A patch of protein surface that mixes acidic, basic and nonpolar groups poses an awkward problem for a binder, which must cover the hydrocarbon without stranding charges or hydrogen-bonding groups away from water. The site here, on a 3'(2'),5'-bisphosphate nucleotidase from Pentapetalae, was such a patch, assembled from helix, strand and loop. The binder was a nanobody of 123 residues, numbered sequentially along its chain, as was the target. All structures and effects on binding came from a structure prediction model and are presumably reasonable guesses, not measurements.

Target sequence: MEPLHRKNKPISWLKSAIPVRVSSVDNPALATFCEPVEKSNSSHSFTAGLAHSVGLRKEPLRVYSMVKYAAIARGDAEIFMKFARTGYKEKIWDHAAGVIIIEKAGGVVTDAGGSRLDFSKGMFLEDLDRGIIACCGAKLHERIVGAVDASWNSSSL

Starting nanobody: QVQLQESGGGLVQAGGSLRLSCTASGRTSSILSMGWFRQAPGKDREFVAAISWYEGKTDNAGSVKGRFTISRDNAKNTVYLQMNSLKPEDTAVYYCAASESYKLGVIRLYDYWGQGTQVTVSS

In silico complex, binder last:
């Protein structure tokens, strides 16, 4: 990219086509997580507690479900978390493209127990452990997953 | 699509040491943990030690705790098992395994397996 012009006006692609990219933020204190705005499976107090326990300091970005991986793809958030409510089944088409985006950026997507998602079992992600955690940074991802059990056990009482 | 190659097995006297190596090749970006399992003749395959790929967290079976140390070199896609103070009951085929999960030591979660390397500890 080298869009330098000698005229007094910036090149047009710079203003309207500023490249978006997955964030490279790996420091928990500088990372932003996103979560569903309207479909809490565990209260936002649960995700806030989990975030606090791993050192996240920034306010969450609450988004409609269709925006979730797009927020990460644009660099607006580093982390997506969703914990399924009882009986909810995740559809494979809501996640397949987002997983590709995260993994191409060097990140990881797993269920809350730390296993990668299995897209081979029909329309739904079967055997999903509690929910989905996606992060564009692999080390930060493992840290978040490693903290789930403690937060889950204390909140389920 | 992930291949695992063990090396470093052999014959050693009780009290001795060995270091096993396991190198992963193929689609290694899917790996989230690696570990070692062992199987003595006539017994079930059992967990020995495992390490998570990114944070380097480790877990060891109680029978080898304090004697065996697992470590990794991510640049070489390699894990090592340093086995000290070896006992005749450590005699087994040692298998390297890799998982697409961070859960350490859960045998059913290990998707990829090496062919094994024999460790024999003589009394």
């Amino acid at each position: 990219m080298e869009p330098l012009h000698r005229k007094n006006k910036p090149i047009s692609w710079l203003k309207s086509a500023i490249p978006v990219r997955v964030s490279s933020v790996d420091n928990p204190a500088l990372a932003t997580f996103c979560e569903p705005v309207e479909k809490s499976n565990s209260s936002h107090s649960f995700t806030a507690g989990l975030a606090h326990s791993v050192g996240l300091r920034k306010e969450p970005l609450r988004v409609y479900s269709m925006v979730k991986y797009a927020a990460i793809a644009r660099g607006d958030a580093e982390i997506f978390m969703k914990f399924a409510r009882t009986g909810y089944k995740e559809k494979i088409w809501d996640h397949a493209a987002g997983v590709i985006i995260i993994e191409k950026a060097g990140g990881v997507v797993t269920d809350a127990g730390g296993s990668r998602l299995d897209f081979s079992k029909g329309m739904f992600l079967e055997d999903l452990d509690r929910g989905i955690i996606a992060c564009c940074g692999a080390k930060l991802h493992e840290r978040i997953v490693g903290a789930v059990d403690a937060s889950w056990n204390s909140s389920s009482l | 699509q992930v291949q695992l190659q063990e090396s470093g097995g052999g014959l050693v006297q009780a009290g001795g040491s060995l270091r096993l190596s396991c190198t992963a090749s193929g689609r290694t970006s899917s790996i989230l943990s690696m570990g070692w399992f062992r199987q003595a003749p006539g017994k079930d395959r059992e967990f020995v030690a495992a390490i998570s790929w990114y944070e380097g967290k480790t877990d060891n079976a109680g029978s080898v705790k304090g004697r065996f140390t697992i470590s990794r070199d991510n640049a070489k896609n390699t894990v090592y098992l340093q086995m000290n103070s070896l006992k005749p009951e450590d005699t087994a085929v040692y298998y390297c395994a890799a998982s697409e999960s961070y859960k350490l030591g859960v045998i059913r979660l290990y998707d990829y397996w090496g062919q094994g390397t024999q460790v024999t500890v003589s009394s």

In the starting model, CDR1 lay against the target's V108 and R116, and CDR2 met the helical residues A138, K139 and E142. CDR3 ran along the target loop from G113 to R116, also reaching D129 and the helix around H141. Each trial mutated the working design, the best sequence up to that point, and was judged against it.

Trial 1 changed R to E at position 108 of the nanobody, a CDR3 residue that had no steady contact with the target. Predicted binding was weaker, and the model could no longer place the nanobody with confidence. No lost contact explained this, although reversing a charge might have altered the loop's shape or its longer-range electrostatics.

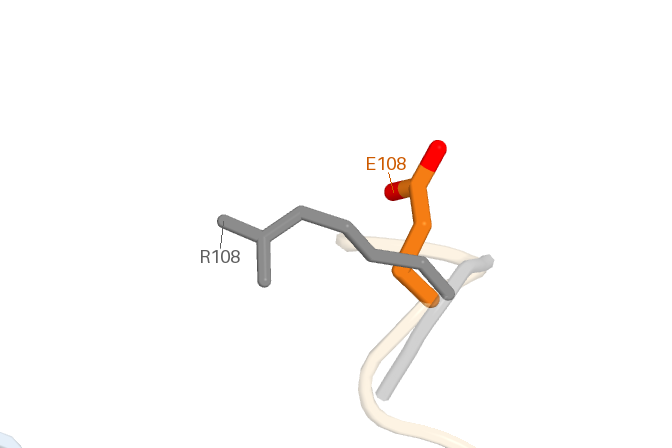
R to E at position 108, with the old side chain gray and the new one orange; target residues, blue in these close-ups, are too distant to appear here. In every panel, a dashed line is a polar contact in that particular model; the discussion ignores those that don't recur across predictions.

Trial 2 changed Y to H at position 54, in CDR2. The tyrosine had rested against the target's A138 and made a backbone hydrogen bond to E142. The mutation was predicted to impair binding, and no reliable binding mode emerged. Histidine kept a flat ring, but a smaller and more polar one, which probably covered the alanine's methyl group less well.

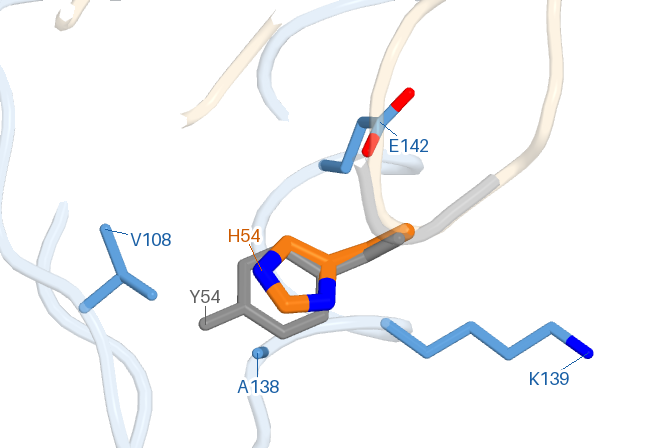
Y to H at position 54, beside target residues V108, A138, K139 and E142.

Trial 3 combined Y to F at position 54 with E to W at position 55. While Y54 had touched the target's A138, E55 had lain against K139 and E142, and each had a backbone hydrogen bond to E142. The pair was inferior by the score, with an uncertain placement on the target. The missing hydroxyl could have mattered, as could the bulky indole next door, but the trial could not separate them.

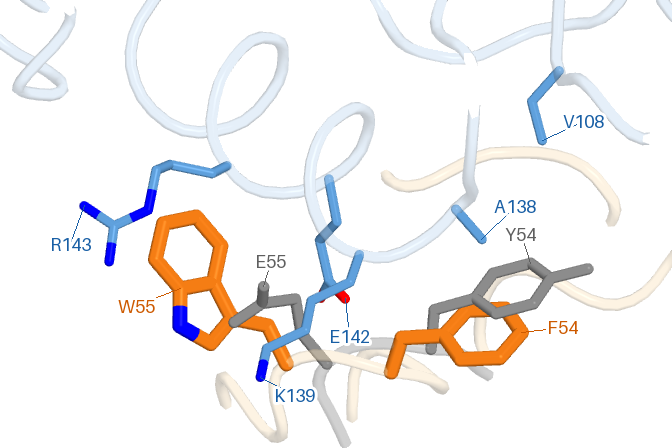
Y to F at position 54 and E to W at position 55, with target residues V108, A138, K139, E142 and R143.

In trial 4 the mutation was L to R at position 32, where the CDR1 leucine had nestled against the target's V108 and R116. Predicted binding was reduced, and the complex became poorly defined. Leucine suited both a valine and the hydrocarbon stem of an arginine. Its replacement would likely have put a charge against the first and faced repulsion from the second.

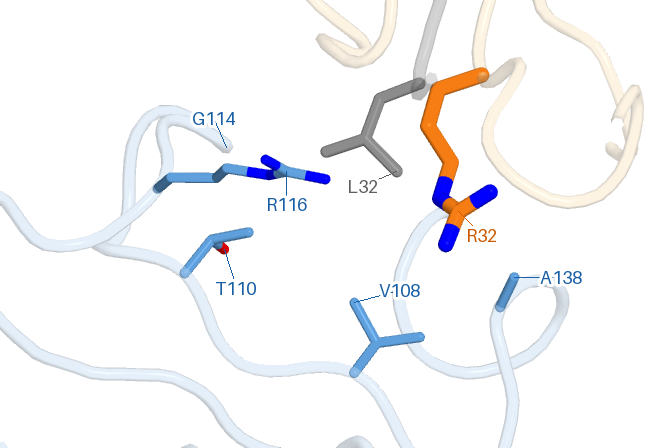
L to R at position 32, among target residues V108, T110, G114, R116 and A138.

Trial 5 tested Y to N at position 54, replacing the ring that had contacted the target's A138. Predicted binding was weaker, and the model settled on no convincing arrangement. Asparagine could still have offered a backbone hydrogen bond to E142, so the likelier difficulty was that a short amide supplied little surface for packing.

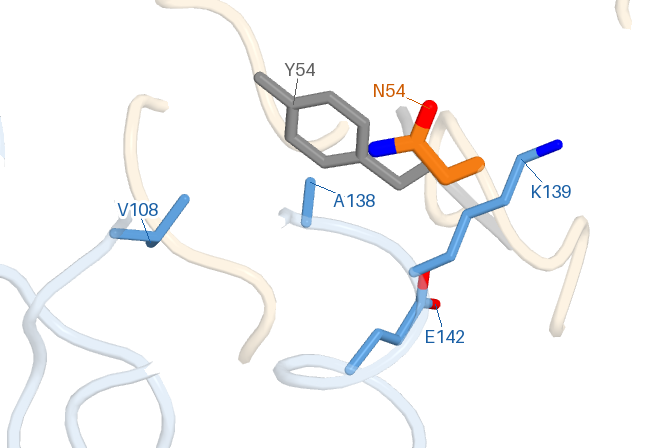
Y to N at position 54, near target residues V108, A138, K139 and E142.

Trial 6 paired E to K at position 55 with K to S at position 103. The glutamate had touched the target's K139 and E142, while the CDR3 lysine had lain on G113 and formed a salt bridge with D129. Together the mutations were predicted to impair binding, leaving the docking in doubt. Serine could not have kept that salt bridge, and the new lysine might have been repelled by K139. Either effect could have been responsible.

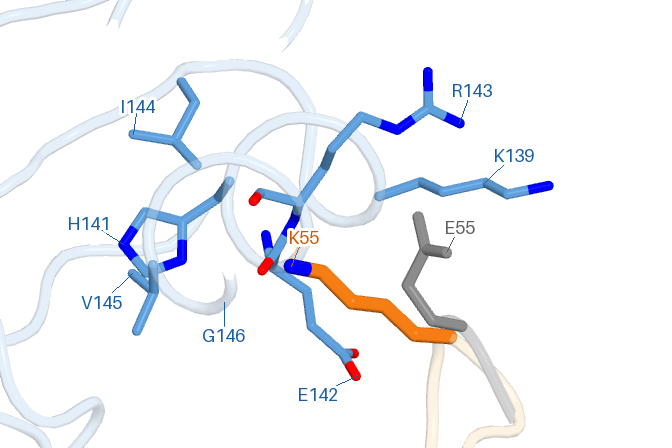
E to K at position 55, overlaid on the earlier design's pose, with target residues including K139, E142 and R143.

Trial 7 changed K to Y at position 57, a CDR2 residue that had only grazed the target's E142. The variant was inferior by the score and had no dependable position on the target. So marginal a contact explained little, though the lysine might have provided some attraction to the glutamate that a neutral ring could not.

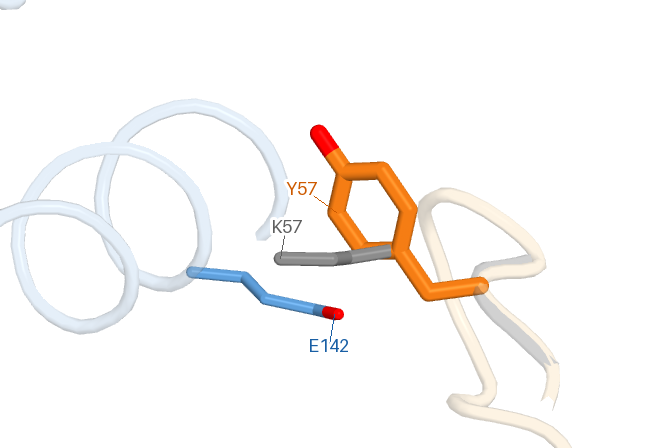
K to Y at position 57, overlaid on the earlier design's pose, with target residue E142.

Trial 8 introduced Y to R at position 54, in place of the tyrosine lying on the target's A138 and bonded through its backbone to E142. Predicted binding was reduced, and no trustworthy complex resulted. Arginine offered length, but it also brought a positive charge near the target's K139. Taken with histidine and asparagine, it suggested that this spot preferred a broad, largely nonpolar ring.

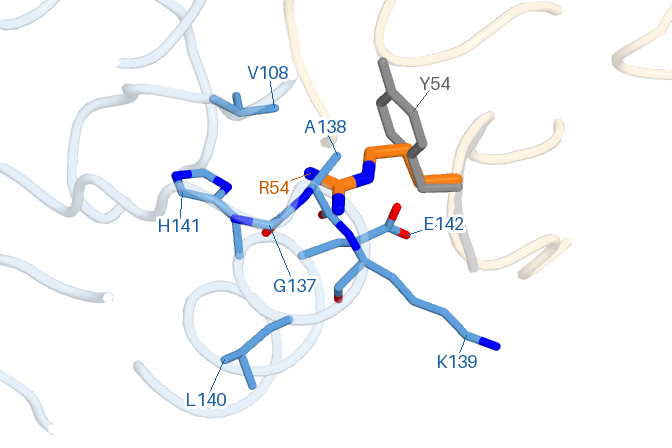
Y to R at position 54, overlaid on the earlier design's pose, with target residues including V108, A138, K139 and E142.

Trial 9 changed S to Y at position 101, in CDR3. The serine had sat against the target's S115 and hydrogen bonded to it. Predicted binding was weaker, with the nanobody's orientation unresolved. Both neighbors of this serine made backbone-to-backbone hydrogen bonds with the target loop, so the chains ran close together, probably too close for a large ring.

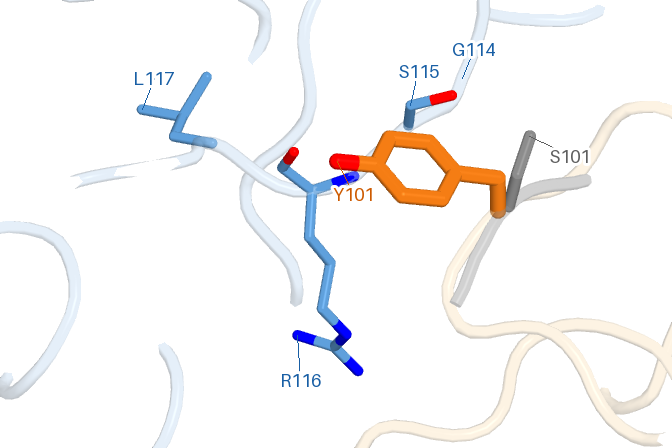
S to Y at position 101, overlaid on the earlier design's pose, with target residues G114, S115, R116 and L117.

Trial 10 made two mutations, K to S at position 57 and E to Q at position 100. K57 had brushed the target's E142, whereas E100 had packed against R116 and shared a main-chain hydrogen bond with it. The combination was inferior by the score, and the model was unsure how the partners met. Each mutation removed a charge near an opposite one on the target, a plausible cost that could not be assigned to either alone.

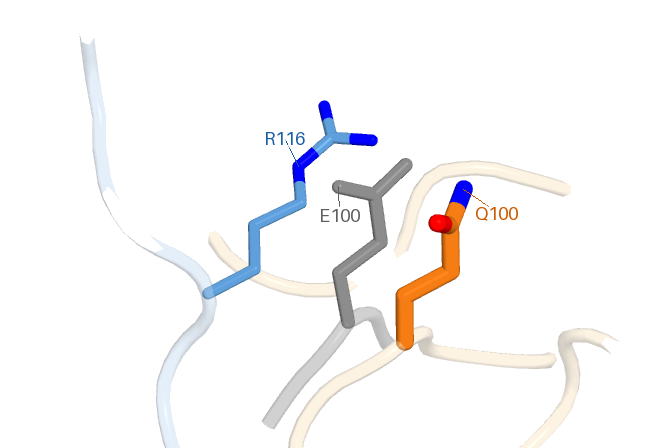
E to Q at position 100, beside target residue R116.

Trial 11 changed S to R at position 30, in CDR1, where the serine's contact had been a backbone hydrogen bond to the target's R116. Predicted binding was stronger, and the variant became the working design. The arginine kept that bond, packed against R116 and formed a salt bridge with the target's E103. It also brought two positive charges close together, but the new ion pair and added packing apparently outweighed the repulsion. Unlike the arginine tried at position 32, this one replaced a small side chain and so gave up no nonpolar packing.

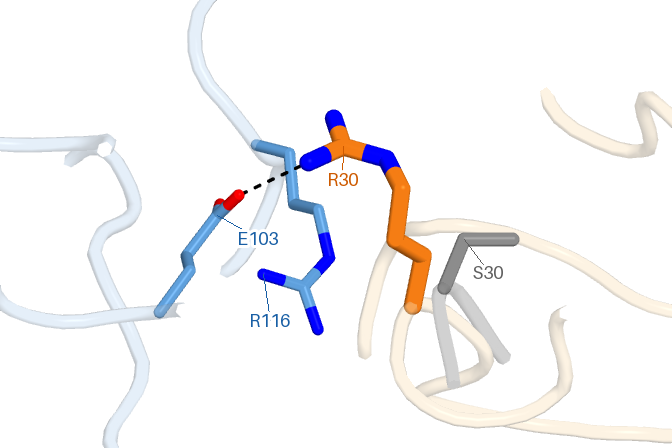
S to R at position 30, with target residues E103 and R116.

Trial 12 changed E to L at position 55 in the design now carrying R30. The glutamate had contacted the target's K139 and E142, with a backbone hydrogen bond to the latter. The mutation was predicted to improve binding and was carried forward. Leucine retained these contacts and added packing on R143, while the neighboring Y54 gained contact with the target's V108. Charged side chains have hydrocarbon stems, and leucine probably lay comfortably across them while removing a negative charge from beside E142.

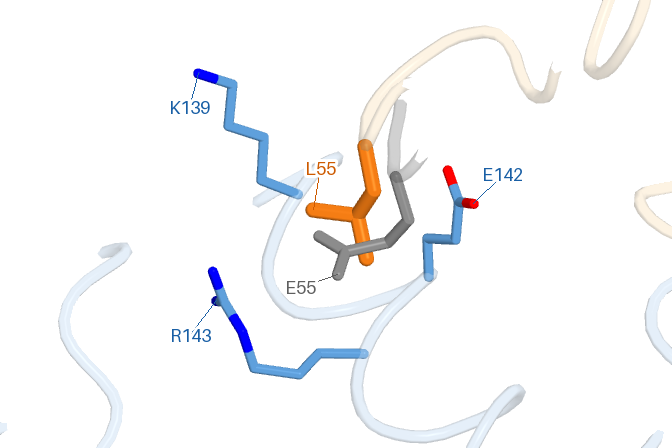
E to L at position 55, against target residues K139, E142 and R143.

Trial 13 combined G to R at position 105 with D to R at position 111. Neither CDR3 residue had touched the target consistently. The variant was superior by the score, so both mutations joined R30 and L55 in the working design. The arginines made no steady contact either, and the interface therefore offered no explanation. A more positive CDR3 would fit the result of trial 1, but a change in loop conformation was also possible, and neither mutation could be credited individually.

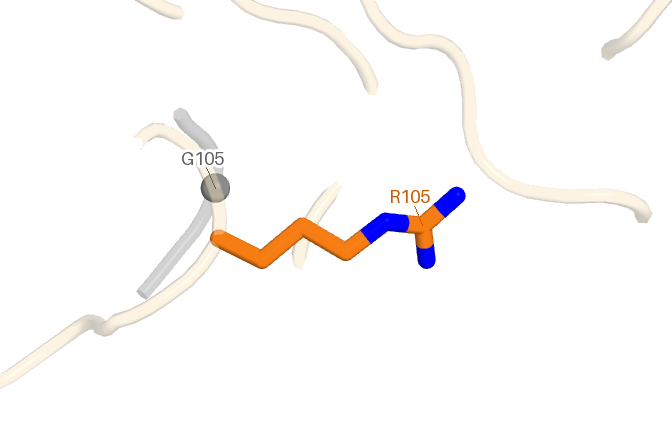
G to R at position 105, with no target residue near enough to be shown.

Trial 14 changed E to F at position 100 and Y to R at position 102. E100 had lain along the target's R116, main chain bonded to main chain. Y102 had made a similar bond with G114, packed against G114, H141, E142 and V145, and hydrogen bonded to H141. Predicted binding was much weaker, and confidence in the complex was lost. The tyrosine had bridged the target's loop and helix, a role that flexible, charged arginine seemed unlikely to fill. Phenylalanine also removed an acid from beside R116, however, so the cause remained ambiguous.

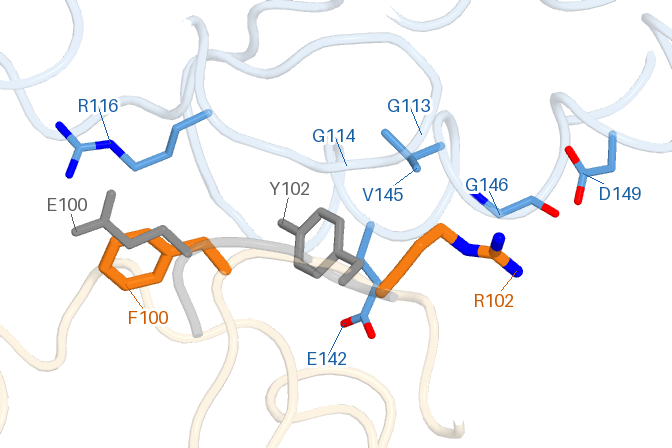
E to F at position 100 and Y to R at position 102, with target residues including G114, R116, E142 and V145.

Trial 15 changed L to W at position 55, where leucine had spanned the target's K139, E142 and R143 and kept the backbone bond to E142. Predicted binding was greatly reduced, and the model found no secure fit. Nonpolar character alone was evidently insufficient, and the rigid indole was probably too large to lie against the helix. Tryptophan might likewise have contributed to the result of trial 3.

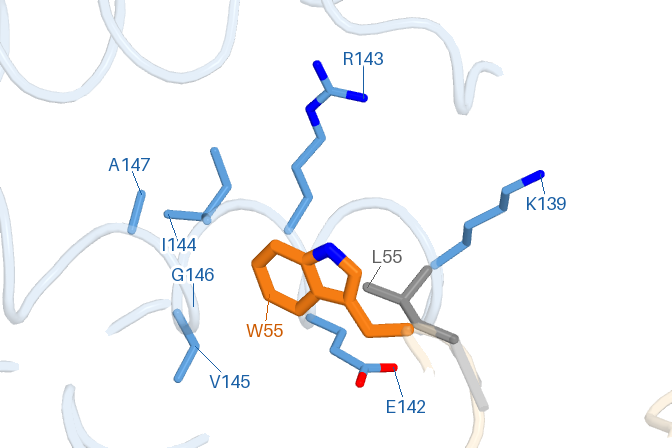
L to W at position 55, with target residues including K139, E142, R143 and G146.

The best design overall was that of trial 13, with R30, L55, R105 and R111. It was far superior to the starting nanobody by the score, and its interface was predicted with confidence.

Final nanobody: QVQLQESGGGLVQAGGSLRLSCTASGRTSRILSMGWFRQAPGKDREFVAAISWYLGKTDNAGSVKGRFTISRDNAKNTVYLQMNSLKPEDTAVYYCAASESYKLRVIRLYRYWGQGTQVTVSS

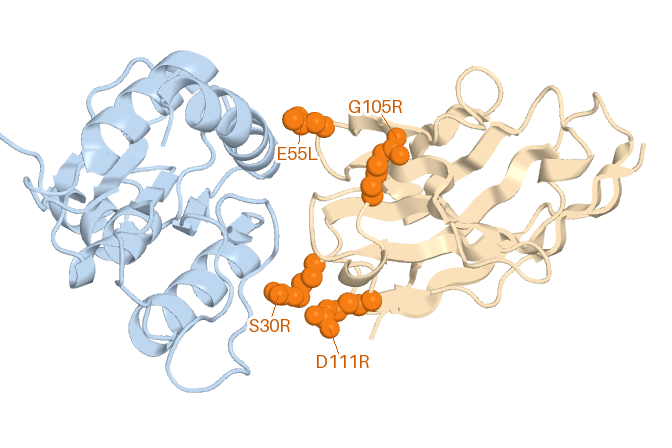
The final complex, with the target pale blue, the nanobody pale orange and the side chains that differ from the start shown as orange spheres.

The predictions favored a binder that gripped both the target's G113 to R116 loop and the helix beside it. In CDR3, the modelled grip came from main-chain pairing at positions 100 and 102, a small polar residue at 101, a tyrosine at 102 reaching the helix, and a lysine at 103 meeting the target's D129. The side chains at 100, 102 and 103 were changed only in paired mutations, so their individual importance remained uncertain. In CDR1, the model preferred a long basic residue at 30 to reach the target's E103 and a leucine at 32 against V108 and R116. In CDR2, it preferred tyrosine at 54 over the target's V108, A138 and K139, and a medium-sized aliphatic residue at 55 along the helix. The untested S29 and S52 added hydrogen bonds to the target's R116 and E142, respectively.

The predictions argued against arginine at nanobody position 32, smaller polar or charged residues at 54, bulky rings at 55 and 101, and the replacements tried for K57. They also leaned toward positive charge in the part of CDR3 that made no steady contact, although the reason was not established.